The target is a bacterial bAvd-like domain-containing protein, with the sequence: MSELPIIQRTHDLIKWYVPILNKLPRDHKFMLGDRIVSALYDLLEGLVRARYSRDKLDLLQSLNAQLSVLRHQTRLLLDFELISSKRFQFANQHLDAIGSELGGWIKRQQTFRPVEAA

The starting binder is an antibody Fv, with the heavy-chain and light-chain sequences: VH: EVQLVESGGGLVQPGGSLRLSCAASGFTFDYYDMNWVRQAPGKGLEWVGQIKRESDSYTTHYAESVKGRFTISRDDSKNSLYLQMNSLKTEDTAVYYCARAVVMASDSFDYWGQGTTVTVSS VL: DIVMTQTPLSLSVTPGQPASISCKSSQSLLNYEGIDYLNWVLQKPGQSPQRLIYEADVRSSGVPDRFSGSGSGTDFTLKISRVEAEDVGVYYCMQNRYGYTFGQGTKLEIK

Structure prediction before any mutation:
């Protein structure tokens, strides 16, 4: 039973991130923390749906935007001194890995489907 | 201002019991794991044990030298940490500090109390 | 059980000169995140301990930049670039990857 690498990476990111977010001070846990948890689960769910979608390019592009939201939210954890710079780097490495694979997936879908004029 | 104030130290005979308290103020106590660290006269620092916060189910951990004799508890409604010491030995003679662990700094101890002295002697 | 070994155990330094303290761990303190669970703690005479460095090389707020931590895995160093009279005390390394264990301490004195 093999899983797509991007889904496994997202699973691993969630397993790392959620315990950290659950330990945030209450003021941040129920504000920024909840937003990040929701974004992580939405990312995983969206990637699973994209696997079974016939017309997936729009979904993949919305997931790419959601990664950008996660990068900004992760930066806010650092700015609020809620994670160390070393943990910030670790989170960014995971997000970059997911983003690289998502970008490759988007590119393959564009090859099979002409891009409409902007 | 973060403050940790230990109390309850004193003179006790071997085999006796003593209960230490640590009163916390200036922060949201139930957000933090708490630790006890001791220092025998003229010696270095020795970790005694910890109690996790509510979100980690108040799990406790102890140094082997005190397992079964010492019990750590906390009362978040009173912003207080406790160390119950039973079956005390002369080697338990030390200054006892409480210390706050901070998750964002990898559970290092960012604040320490002033300490309370326990003397176990005949 | 993890053993933390500090060297030297005692150090006399002329003011303005550098000082260096080594801490060795019997097991690696580096985790999968690339974080070393190694701390430096100072206890000045008659005072409670205070955190100087966490994560091997991150200075605590208010700690002068003449203090620096380095190393990874099993070998760590605390350096003071120019020792001042206020730096006297006992320096402890502490690991917190597998429970909490302190080194023996290094007493810093002014010559």
């Amino acid at each position: 039973m093999s899983e797509l690498p991007i889904i496994q990476r997202t699973h691993d990111l969630i397993k790392w991130y959620v315990p950290i977010l659950n330990k945030l001070p209450r003021d941040h846990k129920f504000m920024l923390g909840d937003r990040i948890v929701s974004a992580l689960y939405d990312l995983l769910e969206g990637l699973v749906r994209a696997r079974y979608s016939r017309d997936k390019l729009d979904l993949l592009q919305s997931l790419n935007a959601q990664l950008s939201v996660l990068r900004h939210q992760t930066r806010l954890l650092l700015d609020f001194e809620l994670i160390s710079s070393k943990r910030f780097q670790f989170a960014n490495q995971h997000l970059d890995a997911i983003g690289s694979e998502l970008g490759g997936w988007i590119k393959r879908q564009q090859t099979f489907r002409p891009v409409e004029a902007a | 201002e973060v403050q940790l104030v230990e109390s309850g130290g004193g003179l006790v005979q071997p085999g006796g019991s003593l209960r230490l308290s640590c009163a916390a103020s200036g922060f949201t106590f139930d957000y933090y794991d708490m630790n006890w660290v001791r220092q025998a006269p003229g010696k270095g620092l020795e970790w005694v044990g910890q109690i996790k916060r509510e979100s980690d189910s108040y799990t406790t951990h102890y140094a082997e030298s005190v397992k079964g004799r010492f019990t750590i508890s906390r009362d978040d409604s009173k912003n207080s940490l406790y160390l119950q010491m039973n079956s005390l030995k002369t080697e338990d003679t030390a200054v006892y500090y409480c210390a706050r662990a901070v998750v964002m700094a990898s559970d290092s101890f960012d604040y320490w109390g002033q300490g309370t002295t326990v003397t176990v002697s005949s | 059980d993890i053993v933390m070994t500090q060297t030297p155990l005692s150090l006399s330094v002329t003011p303005g000169q550098p000082a260096s303290i080594s801490c060795k761990s019997s097991q690696s303190l580096l985790n999968y995140e690339g974080i070393d669970y190694l701390n430096w703690v100072l206890q000045k005479p008659g005072q409670s301990p205070q955190r100087l460095i966490y994560e091997a090389d991150v200075r605590s707020s208010g700690v002068p930049d003449r203090f620096s931590g380095s190393g990874s895995g099993t070998d760590f160093t605390l350096k003071i670039s120019r020792v001042e009279a206020e730096d006297v005390g006992v320096y402890y390394c502490m690991q917190n990857r597998y429970g909490y264990t302190f080194g023996q301490g290094t007493k810093l004195e002014i010559k």

The site spans two stretches of target helix and loop, one around Lys23 and Arg26, the other around Lys86 and Arg87. Beside these basic residues lie the aromatic rings of Trp16 and Phe90. Numbering is sequential along each chain, and residues without a heavy-chain or light-chain label belong to the target. All structures and outcomes described here are computed rather than measured. Each variant is compared with its parent, the best design up to that point.

The first variant, heavy-chain Met104→Val + light-chain Glu33→Ile, ranks far lower than the starting design. In the parent, the methionine in CDR-H3 rests against Glu81. The glutamate in CDR-L1 lies against Trp16, Arg87 and Phe90, with a hydrogen bond to Trp16 and a salt bridge to Arg87. Isoleucine can form neither bond, but the variant has no reliable pose, and the effects of its two mutations cannot be separated.

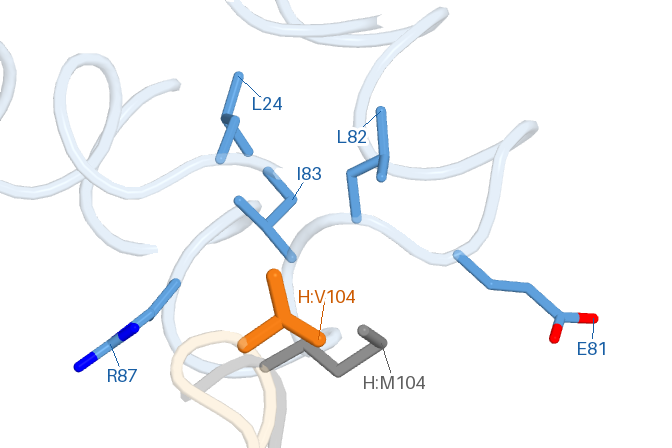
Heavy-chain Met104→Val near Glu81, Leu82 and Ile83, with the old side chain in gray, the new one in orange and target residues in blue. These views use one predicted model apiece and draw its polar contacts as dashes; the discussion ignores those that don't recur across predictions.

With heavy-chain Tyr31→Ile + light-chain Glu33→Tyr, the modelled interface deteriorates sharply. The first mutation removes a CDR-H1 ring that sits on Pro25, and the second puts a bulky neutral ring where the acid pairs with Arg87. Either could be responsible, and the new contacts are too uncertain to interpret.

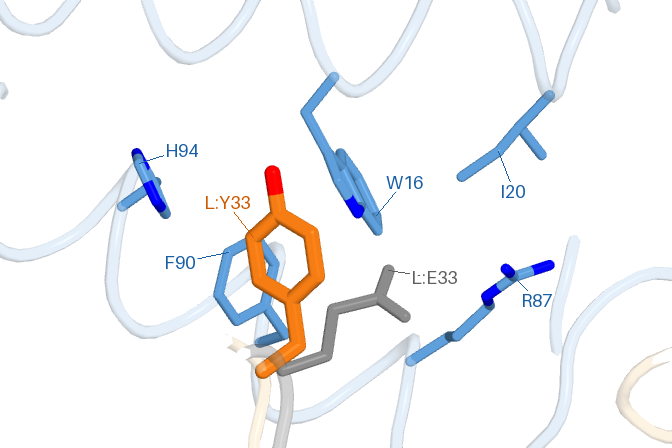
Light-chain Glu33→Tyr, overlaid on the parent's pose, beside Trp16, Arg87 and Phe90.

Light-chain Ile35→Asp is predicted to be severely damaging. This CDR-L1 isoleucine lies against Lys86 and Arg87, whereas the aspartate variant cannot be placed with confidence. An acid might seem suited to such neighbours, but lysine and arginine carry their charges on long hydrocarbon stems. The isoleucine probably covers these stems, a role for which a short, charged side chain is poorly equipped.

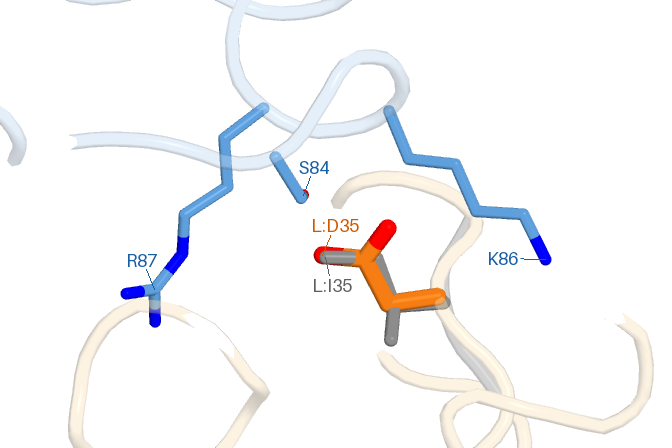
Light-chain Ile35→Asp, overlaid on the parent's pose, with Ser84, Lys86 and Arg87.

The pair heavy-chain Ser55→His + light-chain Asp57→Glu comes out far behind in the prediction. The serine in CDR-H2 only grazes Asn22 and Lys23, while the aspartate in CDR-L2 forms a salt bridge with Lys86. Histidine may crowd its neighbours, or the longer acid may misplace its charge. Without a dependable model of the complex, the cause remains open.

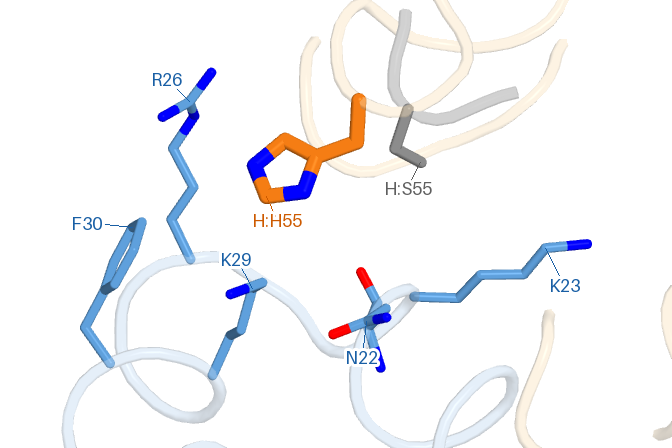
Heavy-chain Ser55→His near Asn22, Lys23 and Arg26.

On its own, light-chain Glu33→Leu is expected to hurt greatly. No well-defined pose emerges, and leucine cannot reproduce the bonds to Trp16 and Arg87. Because its size is close to that of glutamate, the result suggests that filling the space beside the aromatic rings is insufficient without the polar interactions.

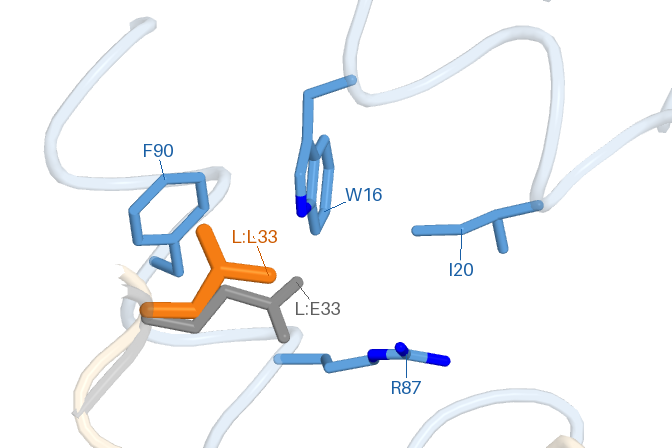
Light-chain Glu33→Leu, placed on the parent's pose, among Trp16, Ile20, Arg87 and Phe90.

Combining heavy-chain Tyr31→Leu + heavy-chain Ser55→Asp + light-chain Glu33→Asp gives a variant that ranks much lower. It gives up the ring on Pro25, adds an acid near Lys23 and shortens the acid facing Trp16 and Arg87. Aspartate may be unable to reach both of those partners, although three simultaneous changes and an uncertain pose leave that explanation unproven.

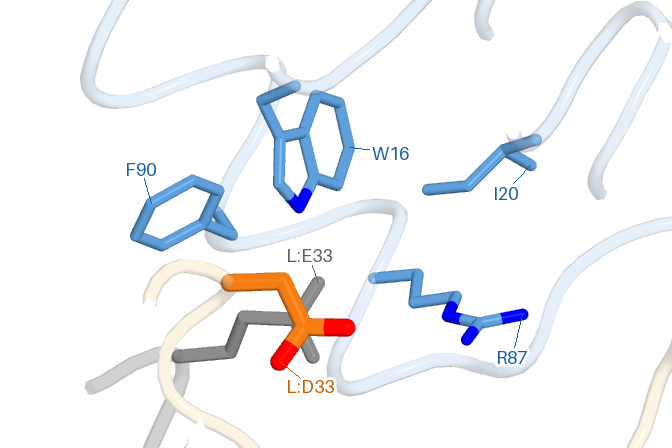
Light-chain Glu33→Asp with Trp16, Ile20, Arg87 and Phe90.

For light-chain Glu55→Tyr, the modelled interface deteriorates markedly. The parent's CDR-L2 glutamate makes a hydrogen bond to Ser84 and a backbone hydrogen bond to Lys86, while the variant yields no trustworthy arrangement. Tyrosine plausibly fits this polar spot badly, and it also removes a negative charge next to the lysine.

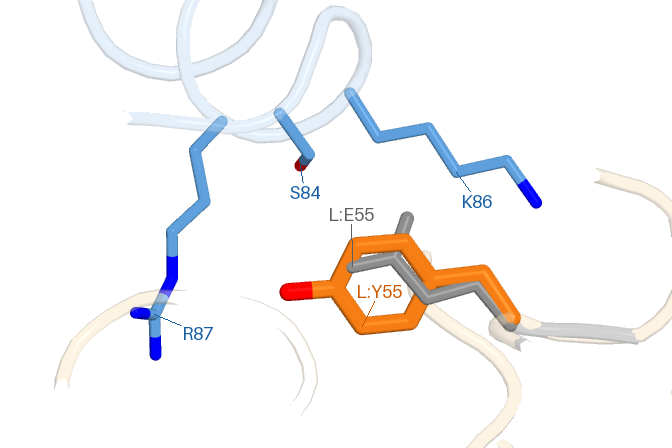
Light-chain Glu55→Tyr, overlaid on the parent's pose, near Ser84, Lys86 and Arg87.

Heavy-chain Asp56→Ile + light-chain Tyr32→Arg + light-chain Ile35→Met is predicted to be highly damaging. In the parent, the CDR-H2 aspartate touches Lys23, the CDR-L1 tyrosine lies against Trp16 and Phe90, and the isoleucine covers Lys86 and Arg87. The positions of their replacements are unresolved. Losing an acid while gaining an arginine is probably unfavorable against so basic a surface, but no single mutation can be blamed.

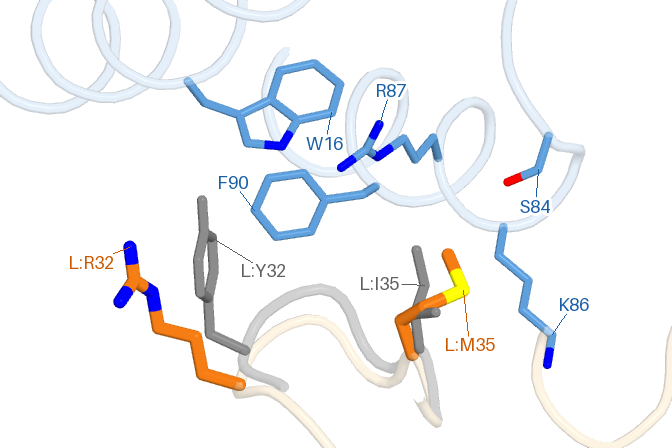
Light-chain Ile35→Met + light-chain Tyr32→Arg, placed on the parent's pose, with Trp16, Lys86, Arg87 and Phe90.

Light-chain Tyr32→Ser is predicted to be tolerated, ranking about level with the parent. Serine gives up the packing against Trp16 and only brushes Phe90. Elsewhere, heavy-chain Ser55 gains a hydrogen bond to the Lys23 backbone, and light-chain Glu55 settles against Lys86. The ring therefore appears dispensable, perhaps because these contacts compensate. The mutation is not carried forward, and the starting design remains the parent.

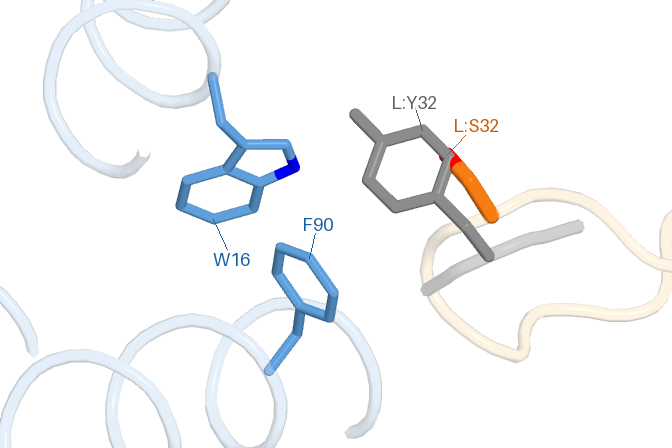
Light-chain Tyr32→Ser beside Trp16 and Phe90.

The variant carrying light-chain Glu33→Arg falls far behind in the prediction. The salt-bridge partner of Arg87 becomes a like charge, and no convincing pose remains. Repulsion may contribute, but neutral leucine also fares badly, so loss of the glutamate's own bonds may be explanation enough.

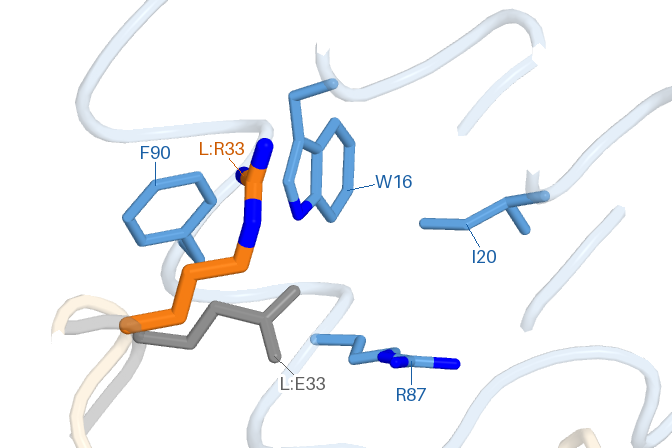
Light-chain Glu33→Arg, overlaid on the parent's pose, near Trp16, Arg87 and Phe90.

Light-chain Glu33→Met ranks far lower than the parent. Methionine is unbranched and flexible like glutamate, but lacks the carboxylate that engages Trp16 and Arg87, and the placement of the binder is again uncertain. Taken together, the variants at this position are consistent with a need for both the charge and the reach of glutamate.

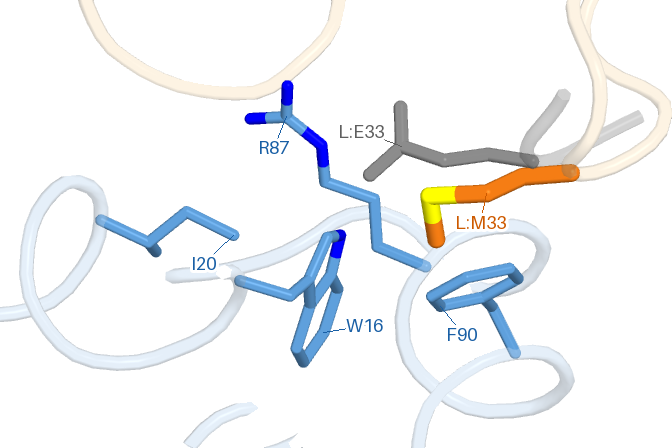
Light-chain Glu33→Met, placed on the parent's pose, among Trp16, Ile20, Arg87 and Phe90.

With heavy-chain Val103→Phe, the modelled interface improves greatly. The CDR-H3 valine scarcely reaches Lys23 and Arg87, whereas phenylalanine lies against both and also meets Ile20. The larger ring probably fills space that valine leaves open, burying the nonpolar surface of Ile20 and the stems of the basic residues. This variant becomes the parent.

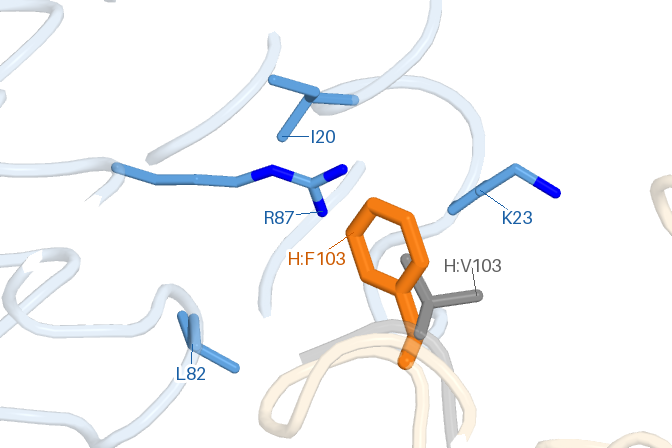
Heavy-chain Val103→Phe with Ile20, Lys23, Leu82 and Arg87.

On this background, heavy-chain Met104→Gln + light-chain Val58→Glu is predicted to be advantageous. The methionine touches Glu81, Leu82 and Ile83 in the current parent; glutamine keeps the Leu82 contact and uses its amide to form a hydrogen bond with the Lys23 backbone. In CDR-L2, a valine that only skims Lys86 gives way to a glutamate that forms a salt bridge with it and a hydrogen bond with Ser85.

Other contacts shift as well. Heavy-chain Tyr31 gains a hydrogen bond to Arg26, while heavy-chain Asp30 loses its salt bridge to that residue. The hydrogen bonds from heavy-chain Arg53 to the Lys23 backbone and from light-chain Tyr37 to Arg87 also disappear. The new polar contacts appear to outweigh these losses, although neither mutation can be credited alone. Both are carried forward.

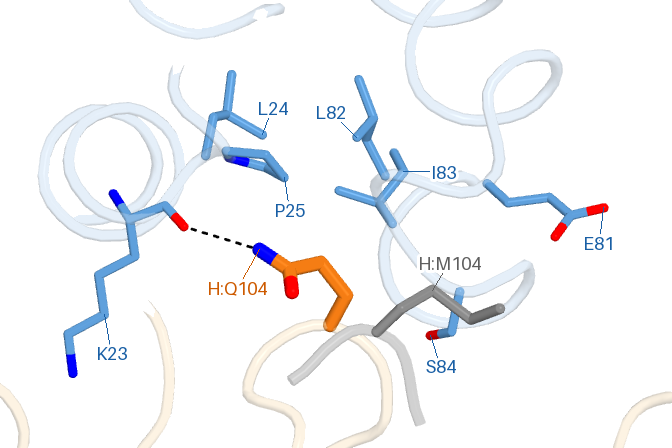
Heavy-chain Met104→Gln near Lys23, Glu81, Leu82 and Ile83.

Heavy-chain Thr28→Arg + heavy-chain Tyr31→Asp + light-chain Glu58→Asp comes out ahead in the prediction. In CDR-H1, the threonine has no stable contact with the target, whereas arginine forms a salt bridge with Asp27, despite approaching the like charge of Arg26. Replacing the tyrosine with aspartate gives up packing against Pro25 and Arg26, preserves a hydrogen bond to the Arg26 backbone, and exchanges a hydrogen bond to that side chain for a salt bridge. Heavy-chain Asp30 also regains its salt bridge to Arg26.

The shorter light-chain acid still pairs with Lys86 but loses the bond to Ser85, and light-chain Glu55 now rests against Lys86. Better charge matching along the target's loop is a plausible reason for the gain, though the mutations are not tested separately. All three are retained.

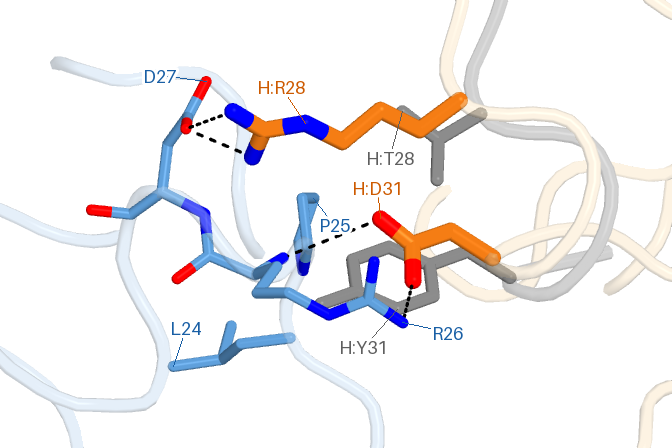
Heavy-chain Tyr31→Asp + heavy-chain Thr28→Arg beside Pro25, Arg26 and Asp27.

This variant is the best of the series, ranking far higher than the starting design, with a confidently predicted interface. Its sequences are: VH: EVQLVESGGGLVQPGGSLRLSCAASGFRFDDYDMNWVRQAPGKGLEWVGQIKRESDSYTTHYAESVKGRFTISRDDSKNSLYLQMNSLKTEDTAVYYCARAVFQASDSFDYWGQGTTVTVSS VL: DIVMTQTPLSLSVTPGQPASISCKSSQSLLNYEGIDYLNWVLQKPGQSPQRLIYEADDRSSGVPDRFSGSGSGTDFTLKISRVEAEDVGVYYCMQNRYGYTFGQGTKLEIK

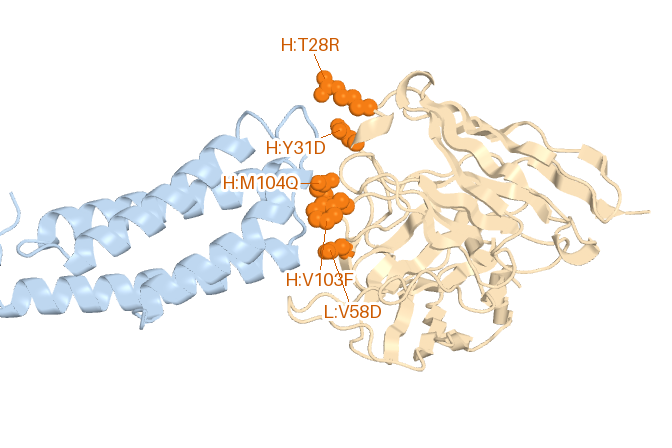
The whole final complex, with the target in pale blue, the binder in pale orange and side chains that differ from the start as orange spheres.

The predictions favor a binder that meets this target's basic residues with acids while covering their stems with nonpolar side chains. The best-supported positions are light-chain Glu33 against Trp16 and Arg87, hydrophobic light-chain Ile35 over Lys86 and Arg87, light-chain Glu55 beside Ser84 and Lys86, and aromatic heavy-chain Phe103 against Ile20 and Lys23. Evidence from combined mutations also favors acids at light-chain positions 57 and 58 for Lys86, heavy-chain Gln104 for the Lys23 backbone, and heavy-chain Asp31 and heavy-chain Arg28 for Arg26 and Asp27, respectively. In the final model, heavy-chain Asp30 and heavy-chain Asp56 add salt bridges to Arg26 and Lys23. Light-chain position 32, by contrast, can do without its ring. The changes to avoid, on these predictions, are replacing light-chain Glu33, putting a bulky neutral ring at light-chain position 55, and introducing a short acid at light-chain position 35, where the target appears to need packing despite its positive charge.